Designing an antibody Fv against Tigger transposable element-derived protein 3

The target was the HTH CENPB-type domain of human Tigger transposable element-derived protein 3.

Target sequence: ERKRKRESKYSGIDEALLCWYHIARAKAWDVTGPMLLHKAKELADIMGQDFVPSIGWLVRWKRRNNVGFGA

Starting Fv, numbered sequentially along each chain: VH: QVQLVQSGAEVKKPGASVKVSCKAFGYTFTKHQIHWVRQAPGQGLEWVGWIHLKSGLANYAQKFQGRVTMTRDTSISTAYMELSRLRSDDTAVYYCARLRYSKGGNGIWGQGTMVTVSS VL: DIQMTQSPSSVSASVGDRVTIACRASESIFLVLNWYQQRPGKAPQLLIYAATYRLSGVPSRFSGSGSGTDFTLTINSLQPEDFATYYCQQIMFLPYTFGGGTKLEIK

Predicted structure:
């Protein structure tokens, strides 16, 4: 019935990066893949995650969040 | 143990420059950023800038742009902050800090370096 | 630049009291916020990262909450060692700005 309240190791990073991405785009920044990957690594570190985002992870993140299709 | 050790206190005259060092122990130096934060006597914390230790690229708060330079020497695991054209309101304790986490590490701060600018 | 507004700037309280410190960001920073404790003459020490997670070794009487723009640090049942200055800091967008601090003093 009720699983653990907190999700596993990745739940916060996806949302944090998406939030960052949308705010950066609203500020008219030219957000590149390397910028996204760097920010993802920074967020994982800041949020206390053991995980280090990779290029492969970023590709999957973009797919999950429909980032970059119309760009 | 992971730690950041800073150079000793400095007394300077207005118009001079100061260079503060920050030596890292107990972790791979180039995998992280070093942030510099200052605190004037009786005041709050103020972010000065950061340097990416692998690339040497730095970013500075607008207030310090043009007067601050952040560098590093990877062979001795040491980051530096140099502040030029000193004014009396630059009197502060200057901290170096690793504000991001890595596995097995938490945010760590140097002990601080007092810089006093007096005429 | 994202402005971080802390309130109150100071608070007087007694041992055993519950204290709440607020921090407001001028733009959303999601959960990317740290809380620090600074004792007089010492470097700041991290208490809470990602808005709500206590660093290992930090007593459970410290808790953080909030997301987006509004955040709080709560200290339940104050102890003598808790009288210090507390800072929030956003680490979402450069420059990584601090709040102005909240000095917690013994009544």
């Amino acid at each position: 019935e009720r699983k653990r309240k907190r999700e596993s190791k990745y739940s916060g990073i996806d949302e944090a990066l998406l939030c960052w991405y949308h705010i950066a785009r609203a500020k008219a920044w030219d957000v590149t893949g390397p910028m996204l990957l760097h920010k993802a690594k920074e967020l994982a570190d800041i949020m206390g995650q053991d995980f280090v985002p990779s290029i492969g992870w970023l590709v999957r993140w973009k797919r999950r969040n429909n980032v970059g299709f119309g760009a | 143990q992971v730690q950041l050790v800073q150079s000793g206190a400095e007394v300077k005259k207005p118009g001079a420059s100061v260079k503060v060092s920050c030596k890292a122990f107990g972790y791979t130096f180039t995998k992280h950023q070093i942030h510099w934060v200052r605190q004037a006597p009786g005041q709050g914390l103020e972010w000065v800038g950061w340097i990416h230790l692998k690339s040497g690229l730095a970013n500075y708060a607008q207030k310090f742009q043009g007067r601050v330079t952040m560098t590093r020497d990877t062979s001795i695991s040491t980051a530096y902050m140099e502040l030029s054209r000193l004014r009396s309101d630059d009197t502060a304790v200057y901290y170096c800090a690793r504000l991001r986490y890595s596995k097995g590490g938490n945010g760590i701060w140097g002990q601080g370096t007092m810089v006093t600018v007096s005429s | 630049d994202i402005q971080m507004t802390q309130s109150p700037s100071s608070v007087s309280a007694s041992v055993g009291d519950r204290v709440t410190i607020a921090c407001r960001a001028s733009e959303s920073i999601f959960l990317v916020l740290n809380w620090y404790q600074q004792r007089p003459g010492k470097a700041p020490q991290l208490l809470i990262y990602a808005a709500t997670y206590r660093l290992s070794g930090v007593p459970s009487r410290f808790s953080g909450s909030g997301s987006g723009t509004d955040f709080t640090l709560t200290i339940n049942s104050l102890q003598p060692e808790d009288f210090a200055t507390y800072y929030c800091q956003q680490i979402m967008f450069l420059p990584y700005t601090f709040g102005g601090g909240t000095k917690l003093e013994i009544k």

All structures and outcomes described here were computed predictions, not laboratory measurements.

The first design had threonine in place of VH Tyr101, which grazed target Asp45, Ile46 and Gly48, and valine in place of VL Phe30, which lay against target Glu15, Ala16 and Cys19. Put simply, it was predicted to stick about as tightly as the starting Fv, which remained the baseline. VH Thr101 made a backbone hydrogen bond with target Asp45, while VL Val30 fell short of target Cys19, so gain and loss may have cancelled.

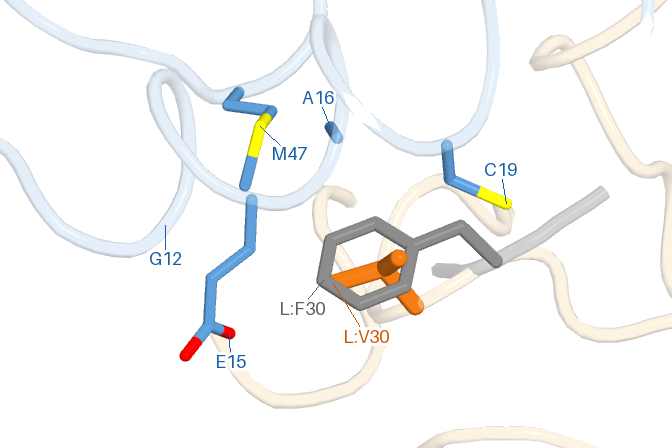
Valine (orange) in place of VL Phe30 (gray), with target Glu15, Ala16 and Cys19 (blue). Each close-up shows one of several predicted models, with close polar atoms joined by dashes; the text goes by what most predictions agree on, which may be fewer bonds.

The second design put serine in place of VH Tyr101 and lysine in place of VL Tyr53, which had no lasting target contact. The modelled complex was about as tight as the baseline's, and neither change was kept. VL Lys53 hydrogen-bonded to the backbone of target Met47, but the salt bridge from VL Glu27 to target Lys27 disappeared, perhaps offsetting this.

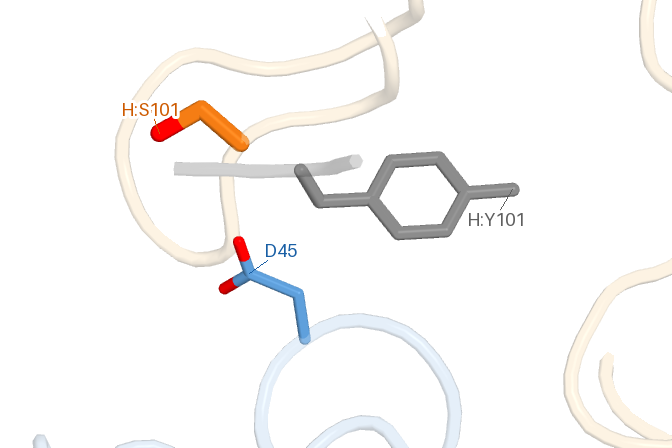
Serine in place of VH Tyr101 near target Asp45, with the old binder overlaid on the new pose.

The third design paired the same serine with lysine in place of VH Gln33, which brushed target His38 and Glu42. Predicted affinity held steady, and the baseline stood. VH Lys33 formed a salt bridge with target Glu42, possibly countered by repulsion as VH Arg100 neared target Lys5 and Arg6.

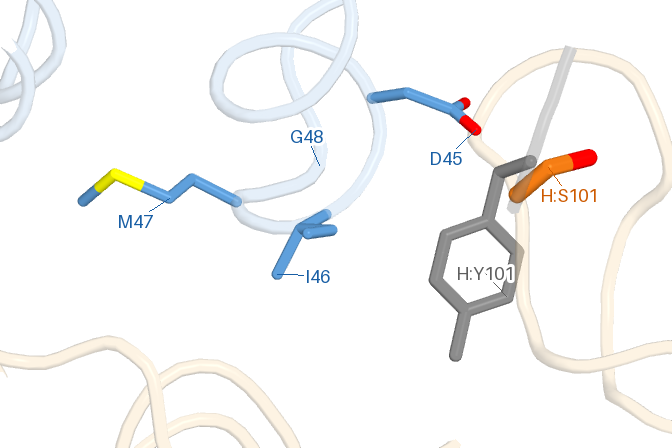
Serine in place of VH Tyr101, with target Asp45 through Gly48.

The fourth design had glutamine in place of VH Tyr101 and asparagine in place of VL Phe30, beside target Ala16. The pair was a predicted downgrade to binding and was dropped. The binder could not be placed reliably, so contacts offered no explanation, though a polar amide may suit that patch poorly.

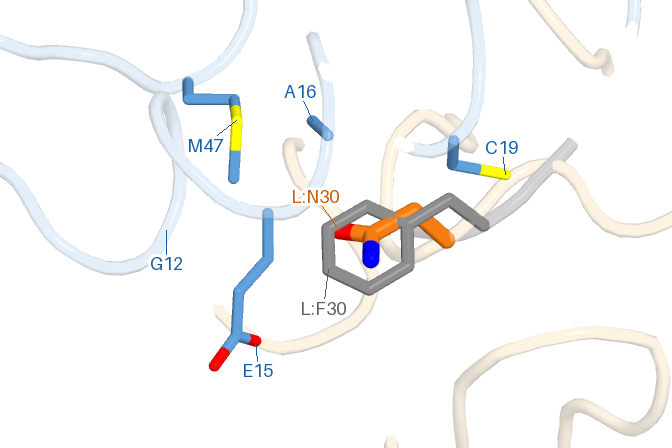
Asparagine in place of VL Phe30, with target Glu15, Ala16 and Cys19.

The fifth design put histidine in place of VH Tyr101 and arginine in place of VL Val32, which rested on target Leu43 and Ile46. This variant was predicted to be a far worse binder than the baseline and was discarded. Its pose was uncertain, but burying a long, charged side chain against hydrophobic residues would plausibly be costly.

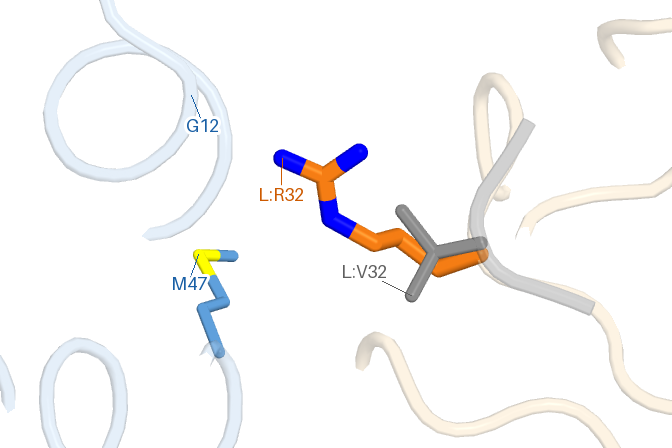
Arginine in place of VL Val32 near target Gly12 and Met47, with the old binder overlaid on the new pose.

The sixth design had aspartate in place of VH His52, which skimmed target His38, and leucine in place of VL Ile91, which contacted target Ile46. On evaluation, it was predicted to bind more strongly and became the baseline. VL Leu91 retained that contact, VH Asp52 had no stable partner, and VL Tyr96 settled against target Glu42. These small shifts did not clearly explain the gain.

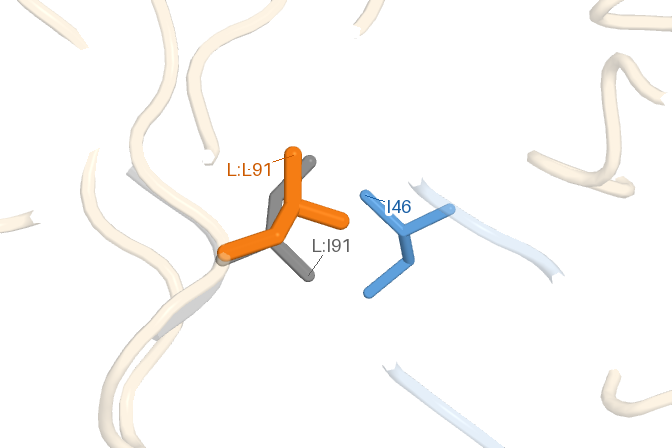
Leucine in place of VL Ile91, with target Ile46.

The seventh design put asparagine in place of VH Tyr101 and glutamate in place of VL Leu91, next to target Ile46. It was expected to stick much as before and was not adopted. VL Glu91 still met target Ile46, probably through its methylene groups. VH Arg100 lost its salt bridge to target Asp45, while VH Ser102 gained a possibly compensating backbone hydrogen bond there.

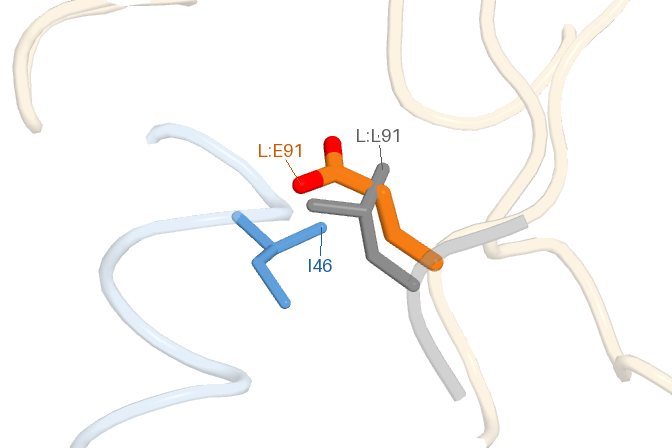
Glutamate in place of VL Leu91, with target Ile46.

The eighth design had threonine in place of VH Tyr101 and asparagine in place of VH Lys103, the salt-bridge partner of target Asp50. The modelled complex was likely no different in strength, so the baseline stayed. VH Asn103 hydrogen-bonded to target Asp50, and VH Thr101 to the backbone of target Asp45 and Ile46, suggesting that the charge pair was replaceable.

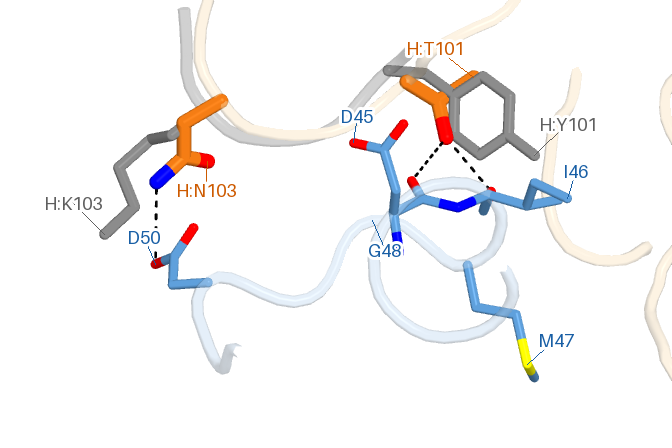
Threonine in place of VH Tyr101 and asparagine in place of VH Lys103, with target Asp45, Ile46 and Asp50.

The ninth design put lysine in place of VH Gln33, now lightly touching target Asp45, and valine in place of VL Ile29, which lacked a consistent contact. Predicted affinity rose slightly, and both changes were carried forward. Neither new residue steadily engaged the target, leaving the gain unexplained.

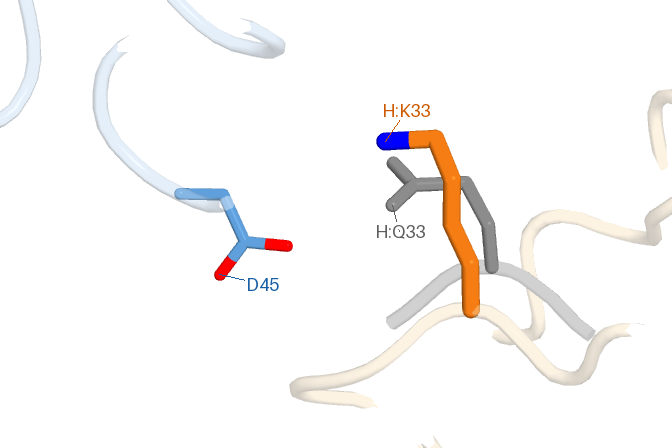
Lysine in place of VH Gln33, with target Asp45.

The tenth design had isoleucine in place of the noncontacting VL Tyr53 and tyrosine in place of VL Phe93, which nestled against target Trp20, Ile23 and Trp29. This amounted to a predicted downgrade and was rejected. VL Tyr93 hydrogen-bonded to the backbone of target Cys19 but lost target Trp29. Satisfying the hydroxyl may have drawn the ring from its hydrophobic seat.

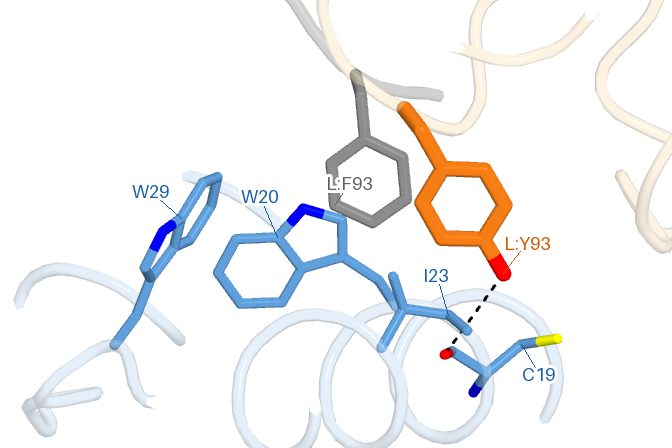
Tyrosine in place of VL Phe93, with target Cys19, Trp20, Ile23 and Trp29.

The eleventh design put threonine in place of VH Tyr101, then grazing target Ile46 and Gly48, and leucine in place of VL Met92, which contacted target Cys19 and Trp20 and made a backbone hydrogen bond with target Lys39. The variant was predicted to be a far better binder and became the baseline. VL Leu92 kept those interactions and added target Ala16, while VH Thr101 met target Asp45 and VH Ser102 engaged target Gln49. Branched leucine may have fitted the helical surface better. The threonine had appeared in two neutral designs, but neither change was tested alone.

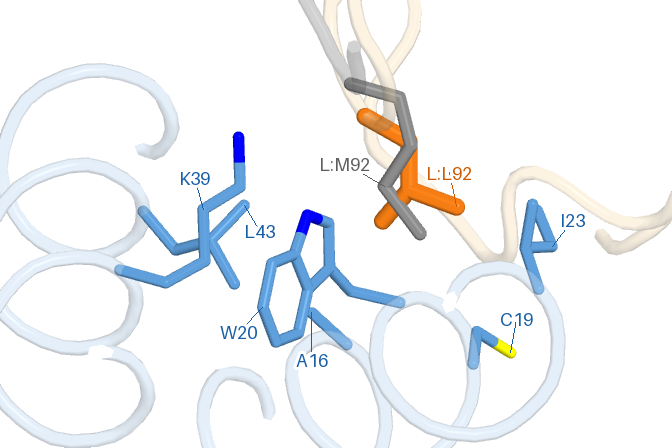
Leucine in place of VL Met92, with target Ala16, Cys19, Trp20 and Lys39.

The twelfth design had alanine in place of VL Phe30, which now covered target Gly12, Glu15, Ala16 and Met47, and isoleucine in place of VL Val32, which touched target Leu43 and Met47. It was computed to bind about as strongly as the baseline, which was retained. VL Ala30 kept only target Ala16, but VL Ile32 added target Ala16 and Ile46, perhaps making up the difference.

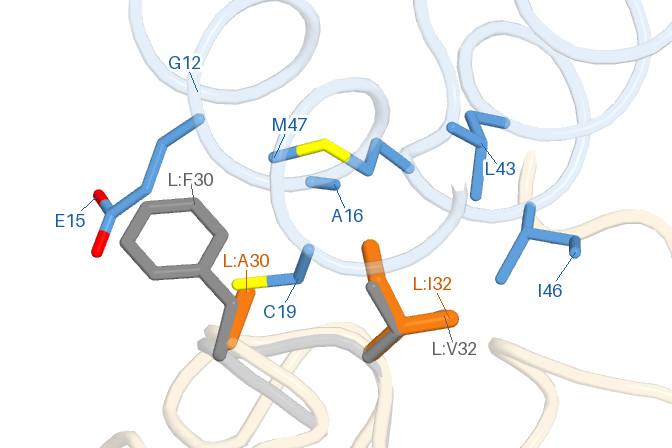
Alanine in place of VL Phe30 and isoleucine in place of VL Val32, with target Ala16, Leu43, Ile46 and Met47.

The thirteenth design put phenylalanine in place of VL Val32 and tyrosine in place of VL Phe93, which by then spanned target Trp20, Ile23, Ala24, Lys27 and Trp29. It was predicted to stick far less tightly and was set aside. No dependable pose emerged, so crowding at VL position 32 and a poorly accommodated hydroxyl remained conjectures.

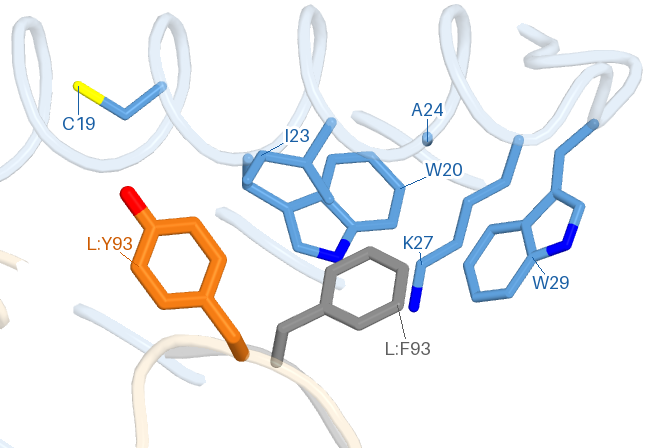
Tyrosine in place of VL Phe93, with target Trp20, Ile23, Ala24, Lys27 and Trp29.

The fourteenth design had phenylalanine in place of VL Val32 and tryptophan in place of the framework residue VL Tyr49; both old residues contacted target Met47. The modelled complex was likely looser, and the baseline stood. VL Phe32 reached target Ala16, Leu43, Ile46 and Met47, but VL Trp49 made only glancing contact and VH Ser102 lost target Gly48 and Gln49. The added bulk may have displaced the binder.

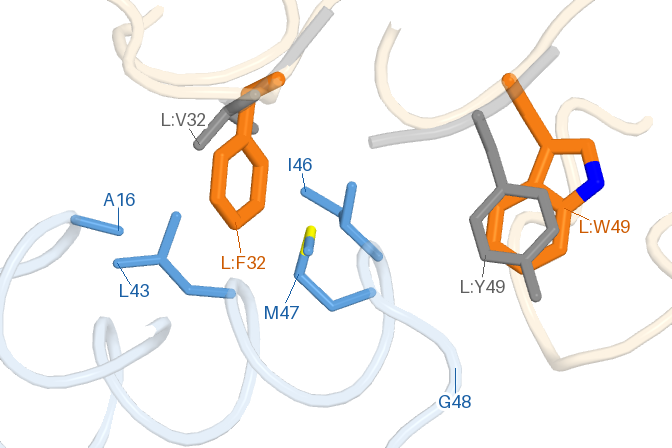
Phenylalanine in place of VL Val32 and tryptophan in place of VL Tyr49, with target Leu43, Ile46 and Met47.

The fifteenth design put leucine in place of VL Ala50, which touched target Met47, and glutamine in place of VL Leu92, which sat against target Ala16, Cys19 and Trp20. Predicted affinity fell sharply, and neither change was kept. VL Leu50 still touched target Met47, while VL Gln92 traded packing against target Ala16 and Cys19 for a hydrogen bond to the former's backbone. Lost hydrophobic contact, added bulk or both may have been responsible.

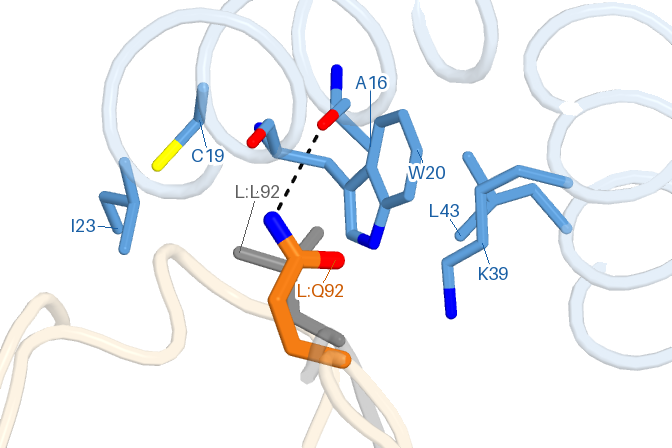
Glutamine in place of VL Leu92, with target Ala16, Cys19, Trp20 and Lys39.

The eleventh design was the best overall, with a confidently modelled interface and far stronger predicted binding than the starting Fv. It carried VH Lys33, Asp52 and Thr101 and VL Val29, Leu91 and Leu92.

Final sequence: VH: QVQLVQSGAEVKKPGASVKVSCKAFGYTFTKHKIHWVRQAPGQGLEWVGWIDLKSGLANYAQKFQGRVTMTRDTSISTAYMELSRLRSDDTAVYYCARLRTSKGGNGIWGQGTMVTVSS VL: DIQMTQSPSSVSASVGDRVTIACRASESVFLVLNWYQQRPGKAPQLLIYAATYRLSGVPSRFSGSGSGTDFTLTINSLQPEDFATYYCQQLLFLPYTFGGGTKLEIK

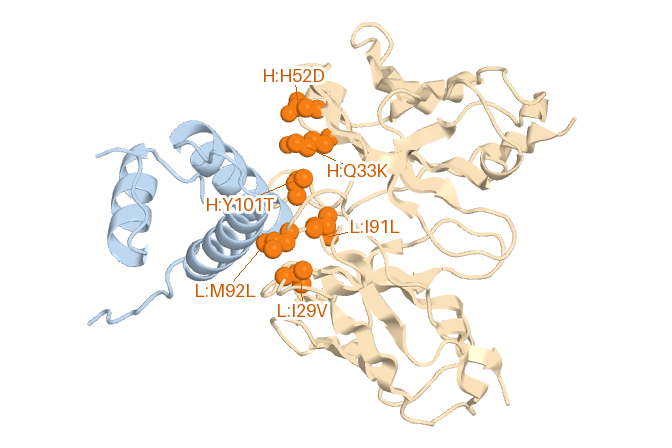
The final complex, with the target pale blue, the binder pale orange and the changed side chains as orange spheres.

The predictions favored a hydrophobic VL surface against the target's helices: leucine at VL 92 for target Ala16, Cys19 and Trp20, phenylalanine at VL 93 for target Trp20, Ile23 and Trp29, and valine or isoleucine at VL 32 for target Leu43 and Met47. VL Tyr49 and Ala50 also covered target Met47, while VL Tyr96 hydrogen-bonded to target Lys39 and Glu42, and VH Ser102 to the backbone of target Gln49. Other positions were more permissive: VL 30 tolerated smaller nonpolar residues, VL 91 accepted glutamate as well as leucine against target Ile46, and VH 101 accommodated small polar residues beside target Asp45.

Because changes came in pairs, preferences at single positions remained inferences. With that caveat, the predictions argued against charge or aromatic bulk at VL 32, polar amides at VL 30 and 92, a hydroxyl on the ring at VL 93, and possibly larger residues at VL 49 and 50. New hydrogen bonds and salt bridges did not reliably improve predicted binding, least of all where they replaced hydrophobic packing.